User: The target is an elongation factor P C-terminal domain-containing protein from Candidatus Wolfebacteria, and the binder is an 87-residue minibinder.

Target sequence: MLSYNELRPGHFIVYEGSVCEVLEADFLRMQQRKPVMKVKLRDLMSGKVKETSFQQSNELEEAELERMKARFLYENKGEYWFDEAGNPKNRFKFSAQELGGKEQFLKPQTEVTALMFRDAFISVQLPVKMEFKVVMAPPAIRGNTSSGGTKQVEIETGAMINTPLFIEEGDVICVNTETGLYAERVEKA

Starting design: GNKEELIEVLRKLKEITENPNDTDEAPELQEELYAIEGVDEEILYKISEAFTPFMWMMGTMKDEEEKEKARQEIIEAIEDLIKELQQ

Folding the sequences together gives this model.
Amino acid sequence: MLSYNELRPGHFIVYEGSVCEVLEADFLRMQQRKPVMKVKLRDLMSGKVKETSFQQSNELEEAELERMKARFLYENKGEYWFDEAGNPKNRFKFSAQELGGKEQFLKPQTEVTALMFRDAFISVQLPVKMEFKVVMAPPAIRGNTSSGGTKQVEIETGAMINTPLFIEEGDVICVNTETGLYAERVEKA
Amino acid sequence: GNKEELIEVLRKLKEITENPNDTDEAPELQEELYAIEGVDEEILYKISEAFTPFMWMMGTMKDEEEKEKARQEIIEAIEDLIKELQQ
């Protein structure tokens, strides 16, 4: 049980039925007003960020999370399956909705950190930067400025990534899995 | 013994890989694998890894030439595992 003025970035709380990470916490005390703890929260299941405030009258439940190394196995009919690293009998799954876009970066054996709350798997965290082979890249259109000097390529997972025009089929690129943005070319075809 | 059960799972996986019908066949077969008692965890881990390339080939690969190459590689890996278990 947390008091509202104990909230700090990095805490996890149960908020509106979801486990949320505290990203920012600012304690505000104004003359002749009740103090508030203004917070920015990330819902761990959806990835959405929301802002709210708490007062002394609010009851806060701290979420104690367990972390487990896991790996992505495969997708089958909309179910994304994982197992505990080194323990293949401990398997769990998420839908694409529950993964909230993370599924576009999952390839076999991707190492993830599984987050657990009260014996339930609630989320996975992917490596922030991952490398992918480009499996389709359209020709660059010289002189076309309407696209801002980028093009969409398809990576091995089937996801579409905006890249510089020089990226070709067979290149290996680094993508930031939190933003979905191209970071660099790692290997040229 | 459990070696015979493991080999049977691998033979079924090979048959599915040679003549795939439904992607559910591999997860269902994987449940049979996990039901086998007394399997060393290292061996279980190695055999369980044989299922992932099949699912990747069936679900994500689109180039038929690449799929055929992947299929042959999967079959060879399964055959190698069977030979290892028989020694």

How does the design sit on the target?

Model: The structures and binding changes here are a computational model's predictions, not observations. The binder's second and third helices lie across strands and loops of the target. They cover the target's Tyr74, Pro88 and Pro108, while acidic binder side chains pair with its Arg71, Lys77 and Arg91.

User: The binder's Thr52, in the third helix, rests against the target's Pro108, and its Lys62, in a loop, grazes the target's Glu154. Is the variant with Thr52Lys and Lys62Tyr predicted to be a stronger binder than the starting design?

Model: No, weaker, and it has no reliable modelled placement. A long, charged lysine may fit poorly beside Pro108, but either mutation could be responsible.

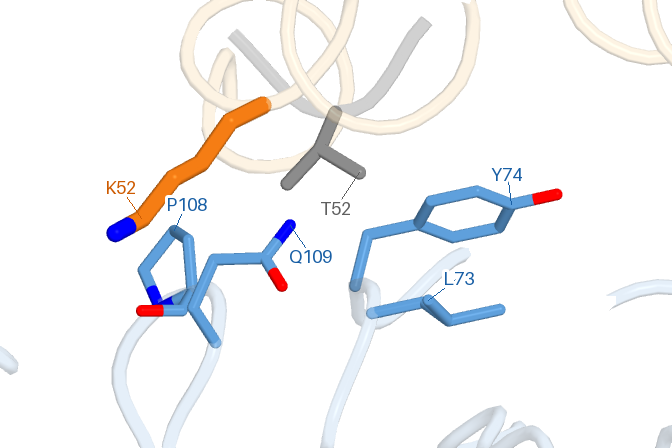
Thr52Lys overlaid on the earlier pose near Leu73, Tyr74, Pro108 and Gln109, with the old side chain gray, the new one orange and target residues blue. Only one of the repeated predictions is pictured each time, with dashes for its possible hydrogen bonds; the text goes by what most predictions agree on, which may be fewer bonds.

User: Asp24, in the second helix, hydrogen-bonds to the target's Asn76 and lies against its Lys77, forming a salt bridge. Would Asp24Ala make predicted binding worse or better?

Model: Worse, with an uncertain pose. Alanine can offer neither the charge nor the side-chain hydrogen bond, which probably explains the loss.

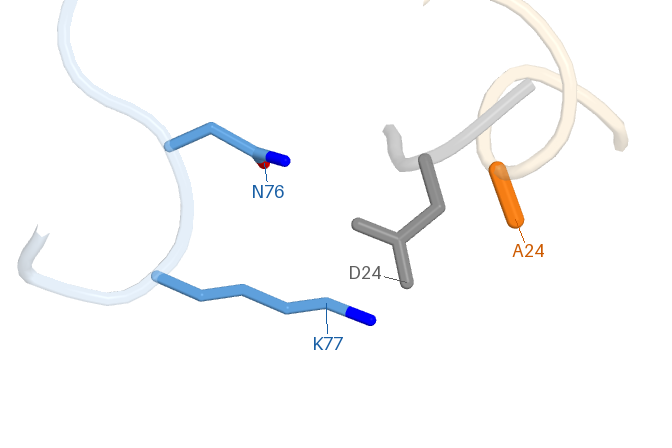
Asp24Ala overlaid on the earlier pose, with the target's Asn76 and Lys77.

User: The binder's loop residue Asp22 also pairs with Lys77, while its Met55 lies against the target's Tyr74 and Asn76. Do Asp22Tyr and Met55Ile make the modelled association less stable?

Model: Yes, less stable, and no clear binding arrangement emerges. Tyrosine removes a charge, and branched isoleucine may lack methionine's flexible reach. Their effects can't be separated.

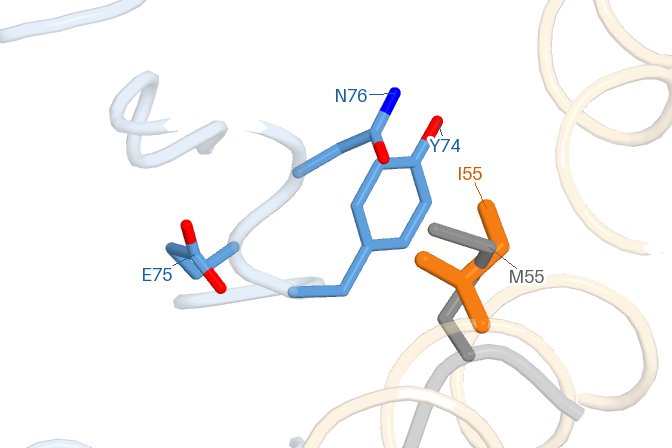
Met55Ile overlaid on the earlier pose, with the target's Tyr74, Glu75 and Asn76.

User: Say we combine Asp22Tyr with Glu49Ser, altering the salt bridges to the target's Lys77 and Arg71 respectively. Predicted gain, loss, or no real change in binding?

Model: A loss, with the pose in doubt. Removing acids that face basic target residues may weaken the attraction. Asp22Tyr appears in both this variant and the previous one, but never alone, so its share is unknown.

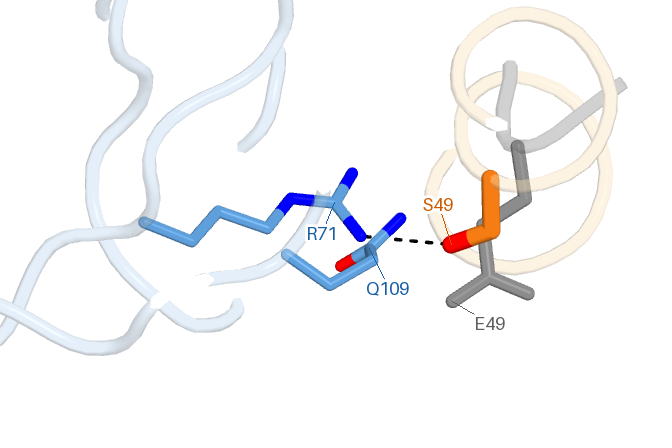
Glu49Ser, with the target's Arg71 and Gln109.

User: The binder's Thr23 hydrogen-bonds to the target's Asn76, and its Trp56 leans on the target's Lys107 and Pro108. Do Thr23Glu and Trp56Arg strengthen the computed hold?

Model: No, it gets weaker, and the binder's position becomes unclear. Arginine replaces a broad ring with a positive charge near Lys107, though losing threonine's hydroxyl could matter too.

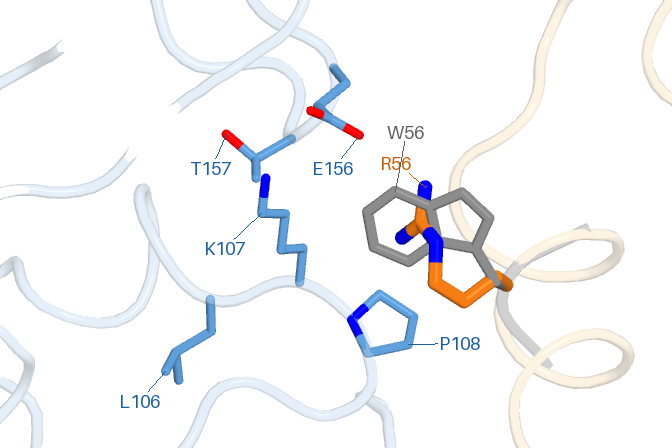
Trp56Arg overlaid on the earlier pose, with the target's Leu106, Lys107, Pro108, Glu156 and Thr157.

User: Pro27, in the second helix, sits against the target's Tyr74. Is the Pro27Ala variant expected to bind worse?

Model: Yes, worse, with no dependable pose. Alanine usually suits a helix, but here it probably offers too little nonpolar surface to the tyrosine ring.

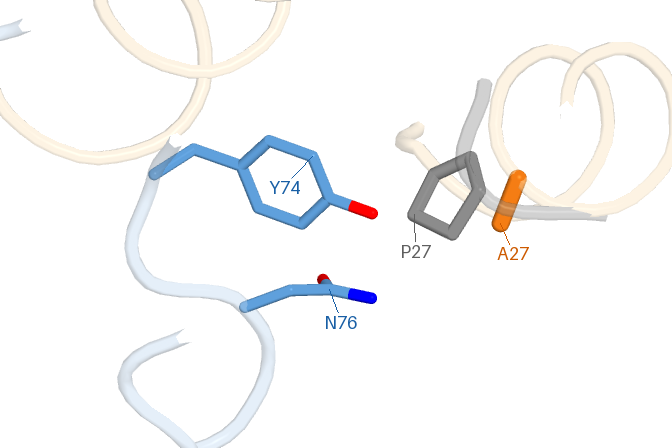
Pro27Ala, with the target's Tyr74 and Asn76.

User: The binder's Gln30 hydrogen-bonds to that same tyrosine. Is the Gln30Asn variant a stronger predicted binder?

Model: No, weaker, and its placement is unresolved. Asparagine keeps the amide but is a carbon shorter, so it may fall short of the hydrogen bond while adding little nonpolar contact in return.

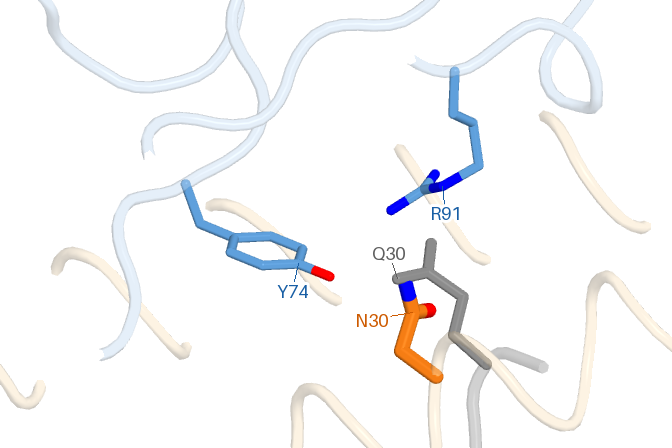
Gln30Asn, with the target's Tyr74 and Arg91.

User: Tyr34, in the second helix, lies across the target's Pro88, Lys89 and Arg91 and hydrogen-bonds to the Pro88 backbone. Would Tyr34Glu make modelled binding worse or better?

Model: Worse, without a trustworthy pose. An acid looks attractive beside lysine and arginine, but their long carbon chains and the proline probably benefit more from a flat ring covering them.

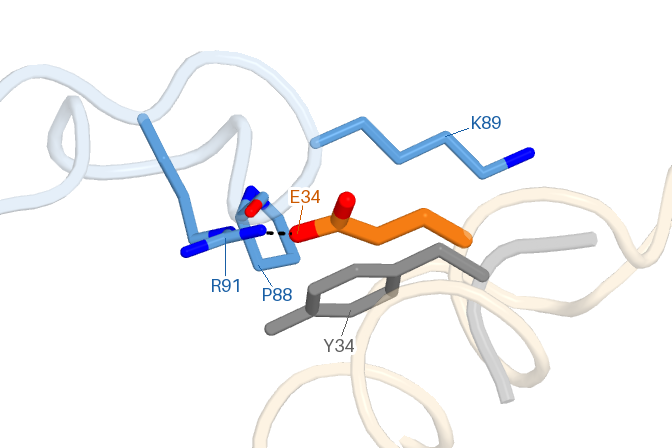
Tyr34Glu, with the target's Pro88, Lys89 and Arg91.

User: Back to the binder's Trp56, against the target's Lys107 and Pro108. Does Trp56Lys alone make the predicted association less stable?

Model: Yes, less stable, and the pose is uncertain. This isolates position 56 and agrees with the arginine variant: lost ring contact, repulsion from Lys107, or both may be at work.

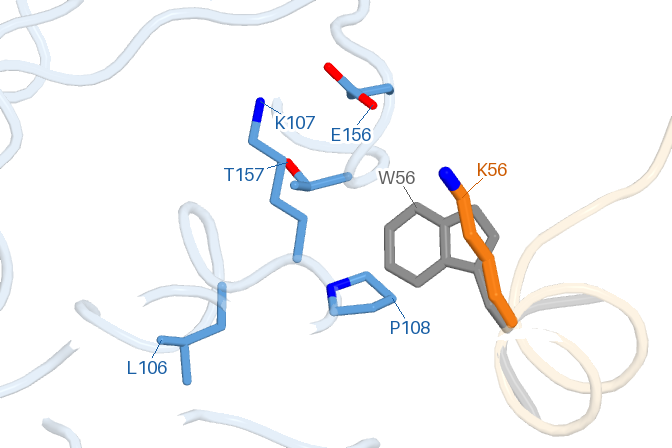
Trp56Lys overlaid on the earlier pose, with the target's Leu106, Lys107, Pro108, Glu156 and Thr157.

User: Say we put Thr52Asn into the binder, where the threonine meets the target's Pro108. Predicted gain, loss, or no real change?

Model: A gain, so this replaces the starting design as the best design so far. Asn52 only brushes the target's Arg71, Leu73, Tyr74 and Gln109. The binder's Ser48 now meets the target's Pro88, while its Tyr45 leaves Arg71. A small neutral amide may let the helix settle better than threonine or lysine does, but these light contacts don't clearly explain the gain.

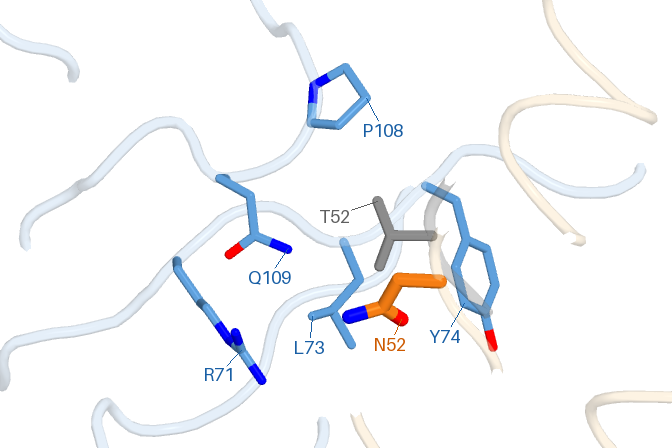
Thr52Asn, with the target's Arg71, Leu73, Tyr74, Pro108 and Gln109.

User: With Asn52 kept, Leu44 in the third helix rests on the target's Lys89. Does Leu44Phe strengthen the modelled hold?

Model: No, it gets much weaker, with no convincing placement. Both residues are hydrophobic, so shape is the likely problem: a larger, rigid ring may not fit against this target loop.

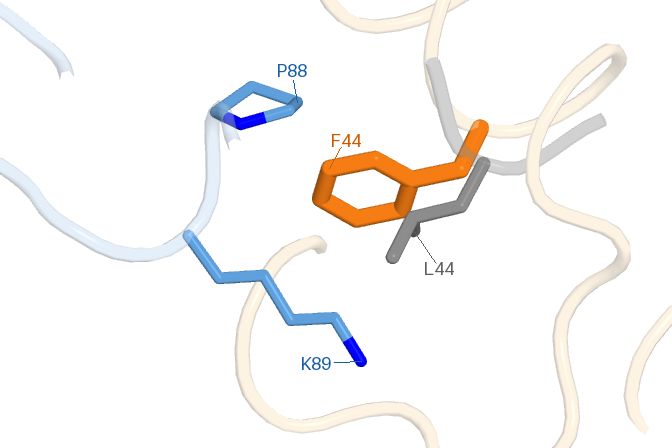
Leu44Phe, with the target's Pro88 and Lys89.

User: The binder's Asp22 pairs with the target's Lys77, and its Tyr45 lies on the target's Pro88. Is the variant with Asp22Ala and Tyr45Lys expected to bind worse?

Model: Yes, far worse, and its pose is unclear. Together the mutations make the binder more positive against an already basic surface, and they take a ring off Pro88. Neither can be singled out.

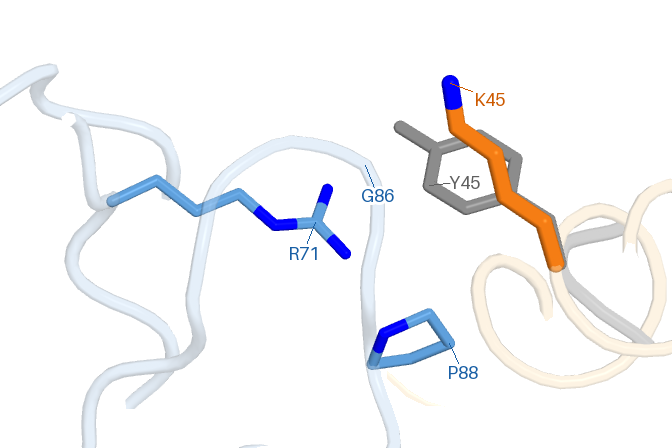
Tyr45Lys overlaid on the earlier pose, with the target's Arg71, Gly86 and Pro88.

User: In the best design so far, Pro27 only skims the target's Tyr74 and Asn76. Is the Pro27Met variant a stronger predicted binder?

Model: Yes, much stronger, and it becomes the best design so far. Met27 nestles against the target's Tyr74 and Trp81. Its long, flexible, nonpolar side chain probably reaches aromatic surface that proline and alanine cannot. The gain comes even though the binder's Asp22 loses its salt bridge to Lys77, and its Asp24 loses the Asn76 hydrogen bond and its close fit against Lys77.

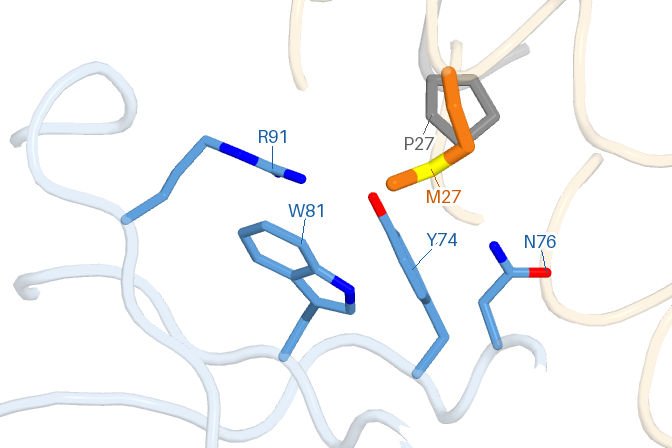
Pro27Met, with the target's Tyr74, Asn76, Trp81 and Arg91.

User: With Met27 in place, the binder's Gln30 hydrogen-bonds to the target's Tyr74 and Arg91, and its Tyr45 covers the target's Gly86 and Pro88. Would Gln30Leu with Tyr45Ile make predicted binding worse or better?

Model: Better, and both carry into the new best design so far. Leu30 lies along Arg91, and Ile45 sits on Pro88. The binder's Phe51 now meets Tyr74 and its Tyr34 gains a backbone hydrogen bond with the target's Lys89, while its Glu49 loses the Arg71 salt bridge.

Nonpolar contact seems to outweigh the lost polar bonds, though the credit belongs to the pair. Position 30 apparently can do without a hydrogen bond, with leucine perhaps supplying the greasy surface that asparagine lacks.

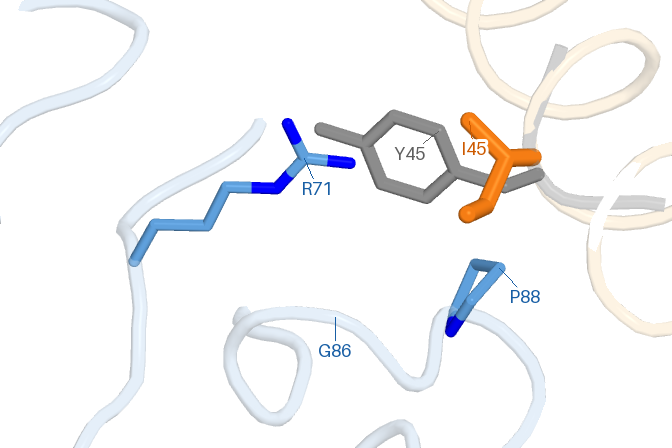
Tyr45Ile, with the target's Arg71, Gly86 and Pro88.

User: Glu15, in the binder's first helix, has no steady contact with the target. Does Glu15Val make the computed association less stable?

Model: No, stability is about the same, and the mutation isn't kept. Valine makes no lasting contact either, which probably explains the lack of effect.

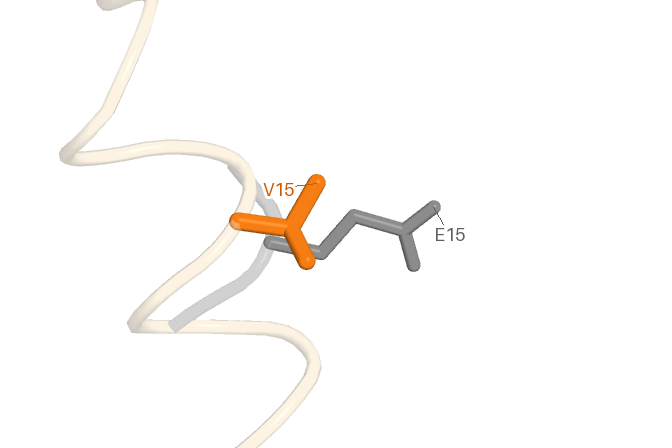
Glu15Val, with no target residue close enough to draw.

User: The binder's Glu31 now has no consistent target partner, and its Ile45 sits on the target's Pro88. Say we introduce Glu31Asn and Ile45Thr. Predicted gain, loss, or no real change?

Model: A loss, so neither is kept. Asn31 hydrogen-bonds to the target's Arg91, but Thr45 only grazes Arg71 and Pro88. Elsewhere in the binder, Glu49 regains its Arg71 salt bridge and Asn52 settles against Tyr74. However, Leu30 leaves Arg91, Ser48 leaves Pro88, and Tyr34 loses its backbone hydrogen bond with Lys89. The new polar bonds seem not to repay the looser fit around Pro88 and Arg91, though either mutation could cause that.

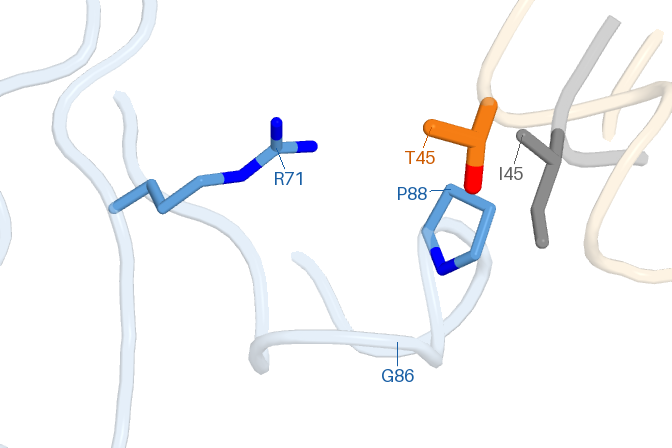
Ile45Thr, with the target's Arg71, Gly86 and Pro88.

User: Leu13, in the first helix, makes no sustained target contact. Does Leu13Phe strengthen the predicted hold?

Model: No, it stays roughly where it was, and leucine is retained. Phenylalanine also stays clear of the target, so its extra surface presumably adds nothing to the interface.

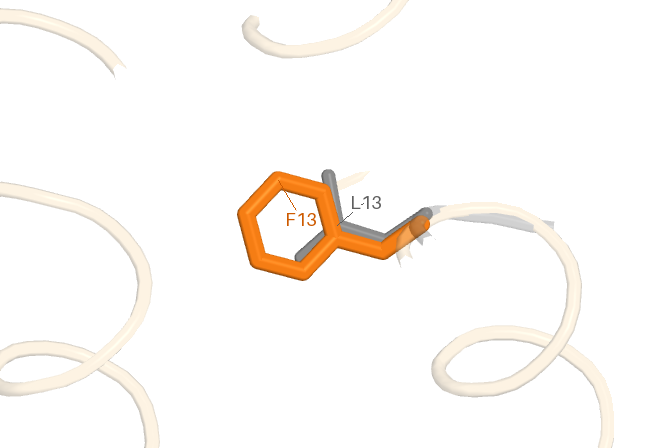
Leu13Phe, with no target residue near enough to show.

User: Which design is best overall, and what does this target want from a binder?

Model: The best carries Pro27Met, Gln30Leu, Tyr45Ile and Thr52Asn. It is predicted to bind far better than the starting design, with a confidently modelled interface.

Final design: GNKEELIEVLRKLKEITENPNDTDEAMELLEELYAIEGVDEEILIKISEAFNPFMWMMGTMKDEEEKEKARQEIIEAIEDLIKELQQ

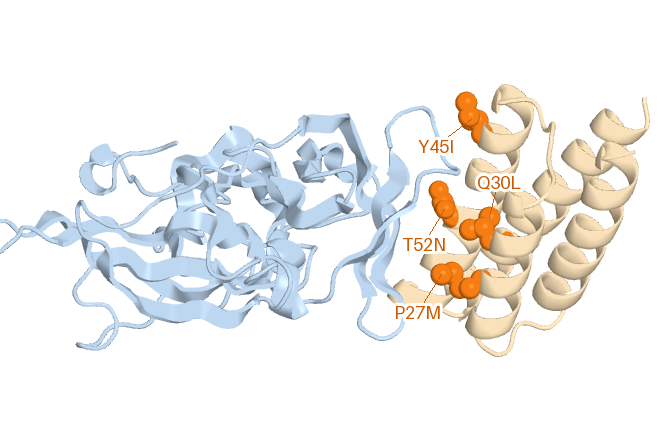
The whole final complex, with the target pale blue, the binder pale orange and side chains that differ from the start as orange spheres.

The predictions favor well-fitted nonpolar contact, even on this basic surface. Around the target's Tyr74 and Trp81, they favor a long hydrophobic side chain at binder position 27, with Phe51 and Met55 also covering the tyrosine. At the target's Pro88, Lys89 and Arg91, they favor an aromatic ring at binder position 34 and aliphatic residues at 30, 44 and 45, supported by the small Ser48. The evidence for 30 and 45 comes from paired mutations.

They also favor a neutral asparagine at binder position 52 and tryptophan at 56, which ends up against the target's Tyr74, Pro108 and Gln109 and hydrogen-bonds to its Leu73 backbone. Among polar contacts, the binder's Thr23 keeps its hydrogen bond to the target's Asn76, and an acid at 24 is favored opposite Lys77. The starting salt bridges from positions 22, 31 and 49 are absent in the final design.

The predictions argue against adding positive charge to the binding face, shrinking 27 to alanine or 30 to asparagine, enlarging 44 to phenylalanine, and trading the rings at 34 or 56 for charged side chains.